The target, a putative bacterial repressor: MAKKTRHKGDEAGRPAKTLHVDAEHKAAVGRRLRRIEGQVRGIEQMIEEDRYCVDILTQIAAVHSGLRAVAKETLRHHLRHCVRDAMANDPGSLERTIEELLEVYHRVR

The starting design, an 83-residue minibinder: GPEDIDFDDFDFDDPEDQEELHRNRNDPEVLRELFEYLKRRIIEKLSEGGDEEEVEEEVADPLEELREVFEELIKEAEEEAKQ

A model of the two together, with the target as the first chain:
């Protein structure tokens, strides 16, 4: 049921403006992920039907391409906000934050 | 004083330099120089002990995403200056 109470020492509210941008990003990524879910279920069906392995591998490649597009959009969205936030509030973190994001993206691609 | 920030001498942990970057955060030329600095630094760090040209090719896609983000910031800064 309800599991645990979160403790917050201090509250810092985020500006409402970023909620609009986040919603558009979430919707676009969500539509692509729902398509990918269908493609994965299609792969399961192809395996159950004993479909030709090349056809299955081709569909797997399509799923991989879709996931790569999600990663690219996620990186781009986060980079835009990270750069602006660091320049406004914590420039000392800028170089490290960009390095970490690019390193993770390189591993995921 | 100079109009440009020289990021090779910039100390991102120094409060005075932080304030200078903050004041110029919407200057198109500062944004261009910052991108080139970050790109160079990232390639240098990822290629420690290795071949920078090979690393640059390997990370070309994410560096292009970073470049596109900066181009959007620069475009926005140029549009605000025209109002």
């Amino acid at each position: 049921m309800a599991k645990k109470t979160r403790h917050k020492g201090d509250e810092a509210g985020r500006p409402a403006k970023t909620l609009h941008v986040d919603a558009e990003h979430k919707a676009a990524v969500g539509r692509r992920l729902r398509r990918i879910e269908g493609q994965v279920r299609g792969i399961e069906q192809m395996i159950e039907e004993d479909r030709y392995c090349v056809d299955i591998l081709t569909q797997i490649a399509a799923v991989h391409s879709g996931l790569r597009a999600v990663a690219k959009e996620t990186l781009r969205h986060h980079l835009r906000h990270c750069v602006r936030d660091a320049m406004a509030n914590d420039p000392g973190s800028l170089e490290r934050t960009i390095e970490e994001l690019l390193e993770v993206y390189h591993r995921v691609r | 004083g100079p109009e440009d920030i020289d990021f090779d001498d910039f100390d991102f942990d120094d409060p005075e330099d932080q304030e200078e970057l903050h004041r110029n955060r919407n200057d198109p030329e500062v944004l261009r120089e910052l991108f080139e600095y970050l790109k160079r630094r990232i390639i240098e760090k990822l290629s420690e002990g290795g071949d920078e040209e090979e690393v640059e090719e390997e990370v070309a896609d994410p560096l292009e995403e970073l470049r596109e983000v900066f181009e959007e910031l620069i475009k926005e800064a140029e549009e605000e200056a025209k109002q």

The site was a largely helical surface of the target, where hydrophobic side chains such as Leu79, Met87, Leu94, Ile98 and Leu102 lay among charged ones. The binder's first helix and nearby loops met target Met87, Ala88 and Pro91. Its second helix ran along Leu94 to Leu102, offering positive charges to target Glu95 and Glu99. Its third helix covered target Leu75, Leu79 and Val83 and presented acidic groups to Lys72, Arg76, Arg80 and Arg84.

All structures and binding effects described here were computed, and none was measured. Each mutant carried two replacements and was compared with the current lead, initially the starting design.

## Mutant 1: positions 21 and 37

L21M with Y37M left computed binding about the same, and neither was kept. Binder Leu21 had rested against target Met87 and Pro91, whereas Met21 retained only Met87. Binder Tyr37 had merely grazed target Glu95, and Met37 found no lasting partner. Methionine preserved the hydrophobic character of position 21, which may explain the tolerance.

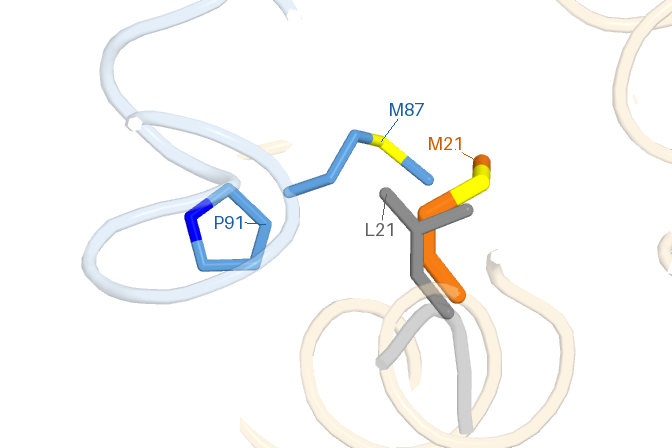
L21M beside target Met87 and Pro91, with the old side chain in gray, the new one in orange and target residues in blue. These views use one predicted model apiece and draw its polar contacts as dashes; a bond that most other predictions lack is treated as absent in the text.

## Mutant 2: positions 41 and 42

R41P and I42K were predicted to weaken binding and were discarded. In the binder's second helix, Arg41 had formed a salt bridge with target Glu95, and Ile42 had contacted target Ile98 and Leu102. The mutant could not be placed reliably, so its contacts were unknown. Proline lacks the backbone NH that a helix needs, and lysine would bring charge to a hydrophobic patch. Either could have been responsible.

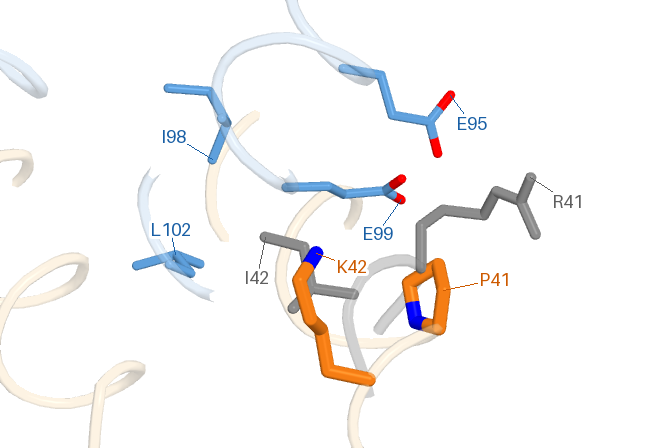
R41P and I42K with target Glu95, Ile98, Glu99 and Leu102.

## Mutant 3: positions 41 and 45

With R41N and K45F, computed binding went down sharply, so the lead stood. Binder Arg41 and Lys45 had paired with target Glu95 and Glu99, respectively. No dependable bound arrangement emerged, but neither asparagine nor phenylalanine can form a salt bridge. Removing both positive charges opposite this acidic stretch was a plausible cause.

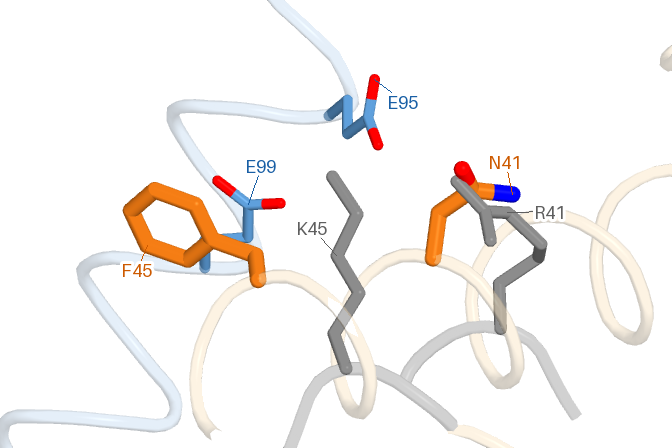
R41N and K45F with target Glu95 and Glu99.

## Mutant 4: positions 26 and 66

The mutant bearing N26E and L66E was a far poorer predicted binder and was dropped. Asn26, in a binder loop, had only brushed target Arg84, while Leu66 in the third helix had nestled against target Leu79 and Ile98. The new binding geometry was uncertain. Glu66 seemed the likelier problem, because burying a carboxylate strips away its water without supplying a partner.

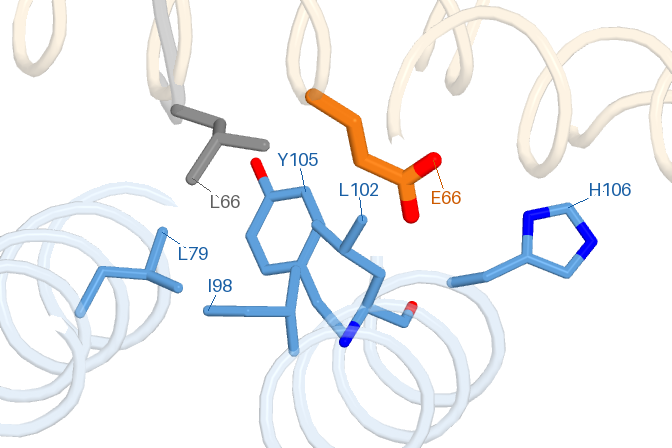
L66E, with the mutant overlaid on the earlier design's pose, near target Leu79, Ile98, Leu102, Tyr105 and His106.

## Mutant 5: positions 25 and 68

R25H and E68D made no appreciable difference by the score and were not adopted. In the binder loop, His25 leaned on target Met87 as Arg25 had. Binder Glu68 had been marginally in touch with target Arg76, and the shorter Asp68 made no consistent contact. The main contact survived, suggesting that it did not specifically require arginine.

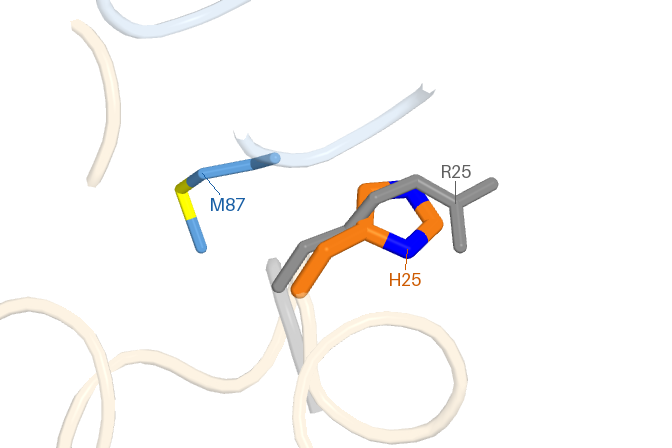
R25H next to target Met87.

## Mutant 6: positions 18 and 34

Q18M together with L34N was predicted to impair binding severely, and both were set aside. Binder Gln18 had lain against target Pro91, and Leu34, in the second helix, against target Met87 and Leu94. The model gave no trustworthy placement for the mutant. Asparagine is polar and a weaker helix former than leucine, so it probably suited this greasy spot badly, although Met18 may have contributed.

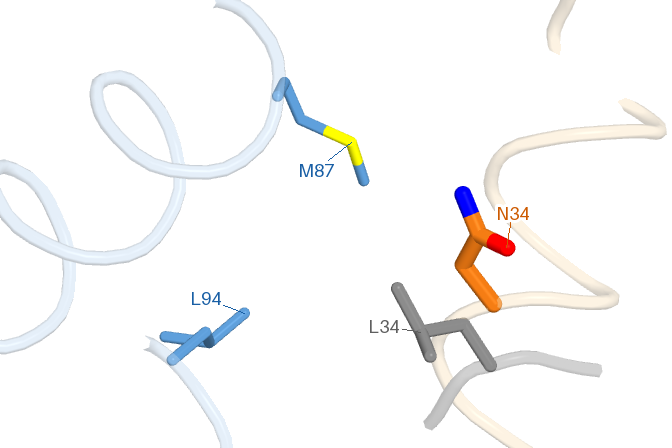
L34N with target Met87 and Leu94.

## Mutant 7: positions 22 and 62

H22L and P62F were predicted to strengthen binding, and this mutant became the current lead. Binder Pro62, in the third helix, had touched target Leu102 and Tyr105. Phe62 kept both and reached on to Leu75, Leu79, Ile98 and Leu101, as expected of a large ring filling a hydrophobic hollow. Binder Leu22 retained the contact that His22 had made with target Ala88 and added Pro91. The broader contact pointed to Phe62, but the pair was not separated.

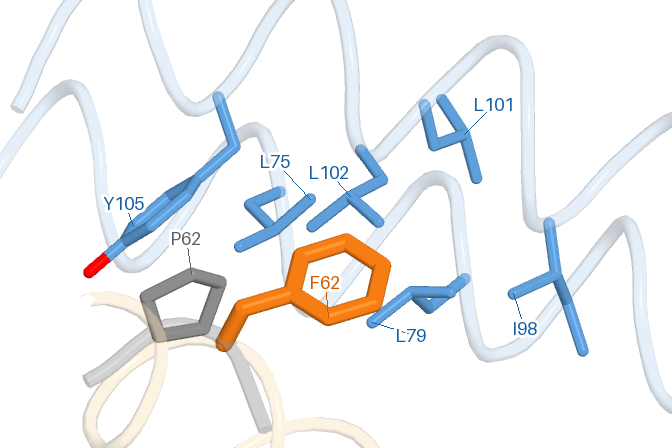
P62F among target Leu75, Leu79, Ile98, Leu101, Leu102 and Tyr105.

## Mutant 8: positions 21 and 58

The combination of L21N and E58D was inferior by the score and was not retained. Binder Asn21 lost the hold that leucine had on target Met87 and Pro91. At binder position 58, a faint contact with target Tyr105 and Arg109 gave way to an equally faint one with His106. The loss of hydrophobic cover at position 21 was the more apparent explanation.

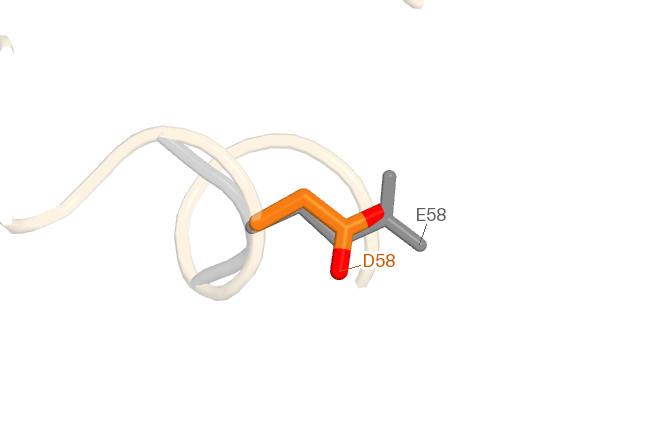
E58D, with the old binder overlaid on the new pose and no target residue close enough to be drawn.

## Mutant 9: positions 21 and 59

Computed binding went down with L21R and V59S, leaving the lead unchanged. Binder Arg21 still reached target Pro91 but no longer Met87. In the third helix, Val59 had sat against target Leu102, which the small, polar Ser59 scarcely reached. Both replacements gave up nonpolar contact, and a new salt bridge from binder Lys45 to target Glu95 apparently did not compensate.

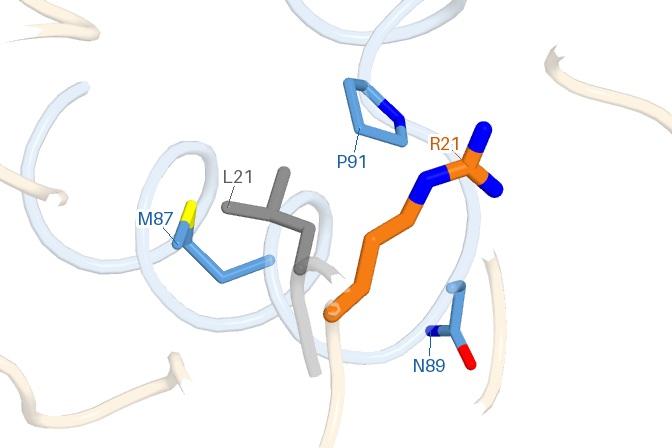
L21R, with the old binder overlaid on the new pose, near target Met87, Asn89 and Pro91.

## Mutant 10: positions 22 and 31

L22H and L31Y gave a better predicted binder, and both passed into the current lead. The restored binder His22 exchanged leucine's contacts with target Ala88 and Pro91 for a hydrogen bond to the backbone of Met87. In the second helix, Leu31 had by now hardly reached target Met87, but the larger Tyr31 settled against it. Aromatic rings pair well with methionine, so both replacements could have helped. Binder Asp61 also gained a salt bridge with target Arg109.

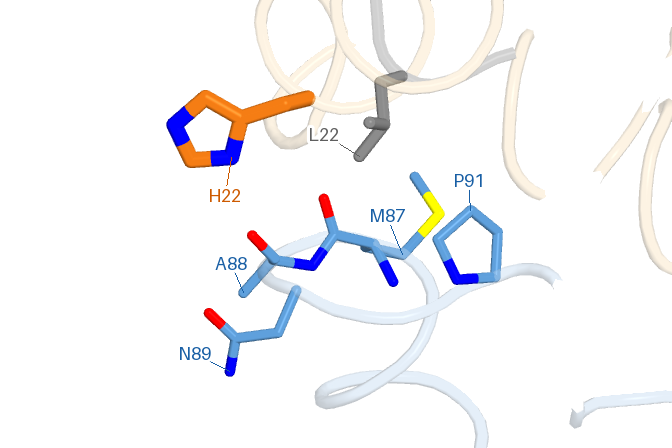
L22H with target Met87, Ala88, Asn89 and Pro91.

## Mutant 11: positions 18 and 21

Q18F plus L21K was far inferior by the score and was rejected. Binder Phe18 contacted target Pro91 as glutamine had, but Lys21 held neither Met87 nor Pro91. Binder Tyr31 also came away from target Met87. As with asparagine and arginine, a polar side chain at position 21 seemed to uncover this patch, though an effect of Phe18 could not be excluded.

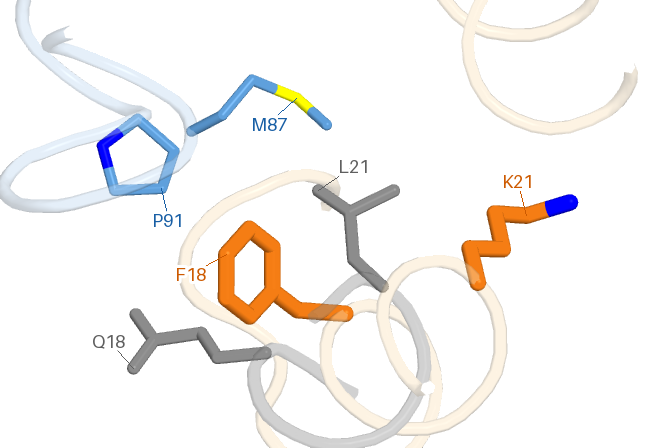
Q18F and L21K, with the old binder overlaid on the new pose, beside target Met87 and Pro91.

## Mutant 12: positions 22 and 31

H22N and Y31F were predicted to impair binding, so His22 and Tyr31 stayed. Binder Asn22 only skimmed target Met87 and Ala88, without histidine's backbone hydrogen bond. Binder Phe31 kept target Met87 and added Val83. Since the ring's contact persisted, weaker engagement at position 22 was the more visible cost, but the missing tyrosine hydroxyl might also have mattered.

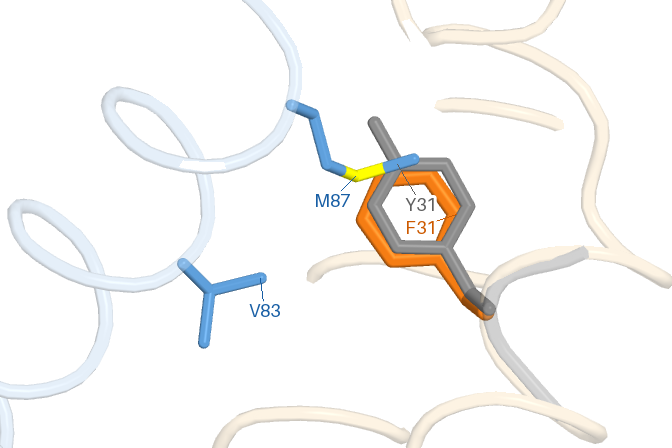
Y31F with target Val83 and Met87.

## Mutant 13: positions 59 and 73

Computed binding went up with V59Y and L73F, which were carried forward in the current lead. Both lay in the binder's third helix. Tyr59 extended valine's contact with target Leu102 to His106, and neighboring binder Glu58 gained a hydrogen bond to that histidine. Phe73 kept leucine's contacts with target Val83 and Arg84 and added Arg80. Arginine offers a flat guanidinium group and an aliphatic stem, both suitable partners for a ring. The extra surface covered by one or both aromatics probably explained the gain.

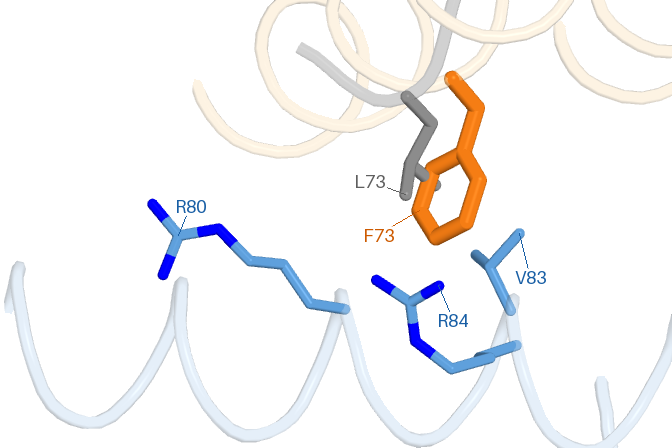
L73F with target Arg80, Val83 and Arg84.

## Mutant 14: positions 34 and 42

L34E and I42G were predicted to weaken binding greatly and were abandoned. Binder Glu34 lay against target Met87 instead of leucine's partner, Leu94. Gly42, having no side chain, all but lost isoleucine's contact with target Leu102. Binder Phe12 and Gln18 also left target Pro91, and Leu21 left Met87. A charge in a nonpolar site and a flexible glycine within a helix may together have unsettled this part of the interface.

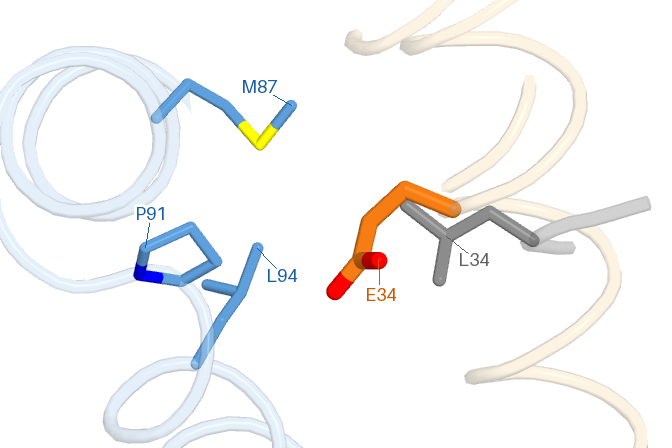
L34E with target Met87, Pro91 and Leu94.

## Mutant 15: positions 25 and 76

R25D with E76Q produced a poorer predicted binder and went no further. Binder Asp25 still touched target Met87, while Gln76 lost the slight contact that glutamate had with target Arg84. Binder His22 also lost a hydrogen bond to the backbone of target Ala88. The direct contacts explained little. Histidine had been tolerated at position 25, so negative charge there, or its removal near the target's arginines, may have been unfavorable.

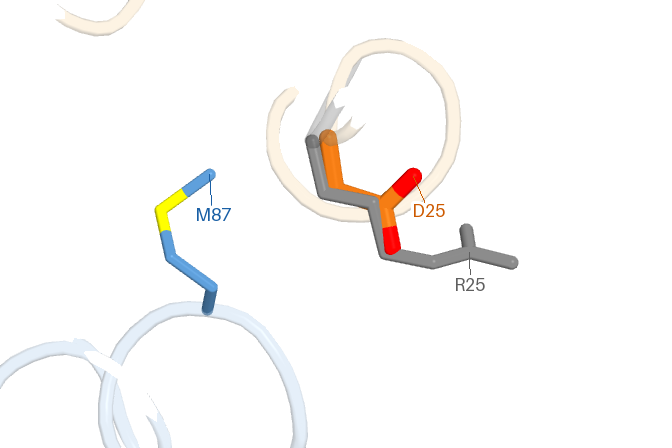
R25D next to target Met87.

## Mutant 16: positions 58 and 62

E58M and F62V left predicted binding essentially level, and the lead was retained. Binder Met58 exchanged glutamate's hydrogen bond to target His106 for a backbone hydrogen bond with Arg109. Binder Val62 kept target Leu102 and Tyr105 and added His106, but lost Leu75, Ile98 and Leu101. Binder Ile42 and Leu66 both gained contact with target Ile98, perhaps making up for the missing ring. Phenylalanine was therefore not indispensable in this setting.

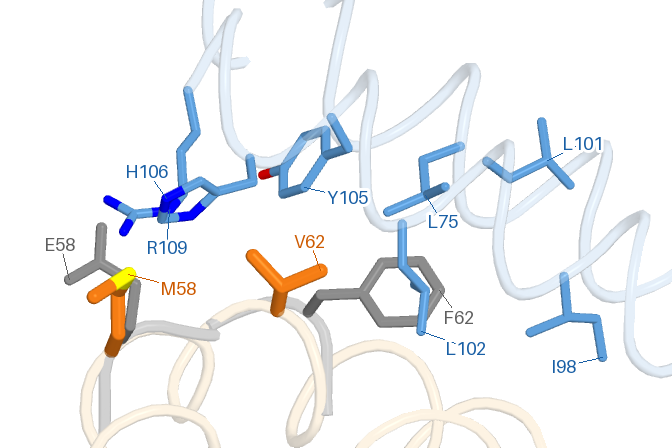
E58M and F62V with target Leu75, Ile98, Leu101, Leu102, Tyr105, His106 and Arg109.

## Mutant 17: positions 21 and 42

With L21V and I42M, computed binding went down, and neither was kept. Binder Val21 maintained leucine's contacts with target Met87 and Pro91, and Met42 added target Ile98 to isoleucine's Leu102. These contacts did not account for the decline. Valine's lower helix propensity or methionine's flexibility might have played a part.

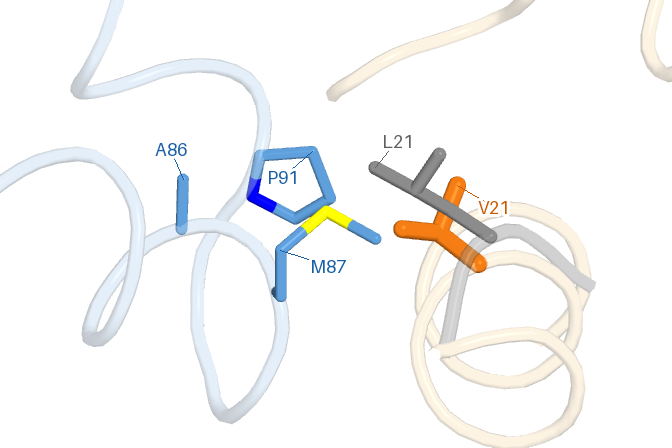
L21V with target Ala86, Met87 and Pro91.

## The final design and what the target favored

Mutant 13 was the best design overall: GPEDIDFDDFDFDDPEDQEELHRNRNDPEVYRELFEYLKRRIIEKLSEGGDEEEVEEEYADFLEELREVFEEFIKEAEEEAKQ

It differed from the start by L31Y, V59Y, P62F and L73F, position 22 having returned to histidine. It was a far better predicted binder than the starting design, and its interface was modelled with confidence.

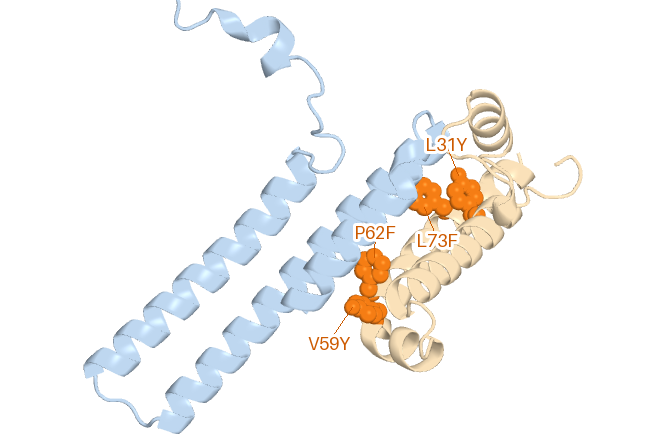
The final complex, with the target in pale blue, the binder in pale orange and side chains that differ from the start as orange spheres.

The predictions favored a hydrophobic face built from binder Leu21 on target Met87 and Pro91, Leu34 on Leu94, Ile42 on Leu102 and Leu66 on Leu79. They also favored aromatic rings around it: binder Tyr31 on target Met87, Tyr59 by Leu102 and His106, Phe73 by Arg80, Val83 and Arg84, and Phe62 between Leu75 and Tyr105, although valine was tolerated there alongside Met58.

Among polar groups, the favored design had binder His22 bonding to the target backbone at Met87 and Ala88, Arg41 and Lys45 facing target Glu95 and Glu99, and Glu65, Glu68 and Glu72 facing target Arg76 and Arg80.

Because replacements came in pairs, single-position lessons remained inferences. The predictions argued against polar or charged side chains at binder positions 21, 34, 42 and 66, against proline or glycine in the middle of the second helix, and against removing the positive charges at 41 and 45. Even hydrophobic exchanges that preserved contacts did not guarantee equal predicted binding.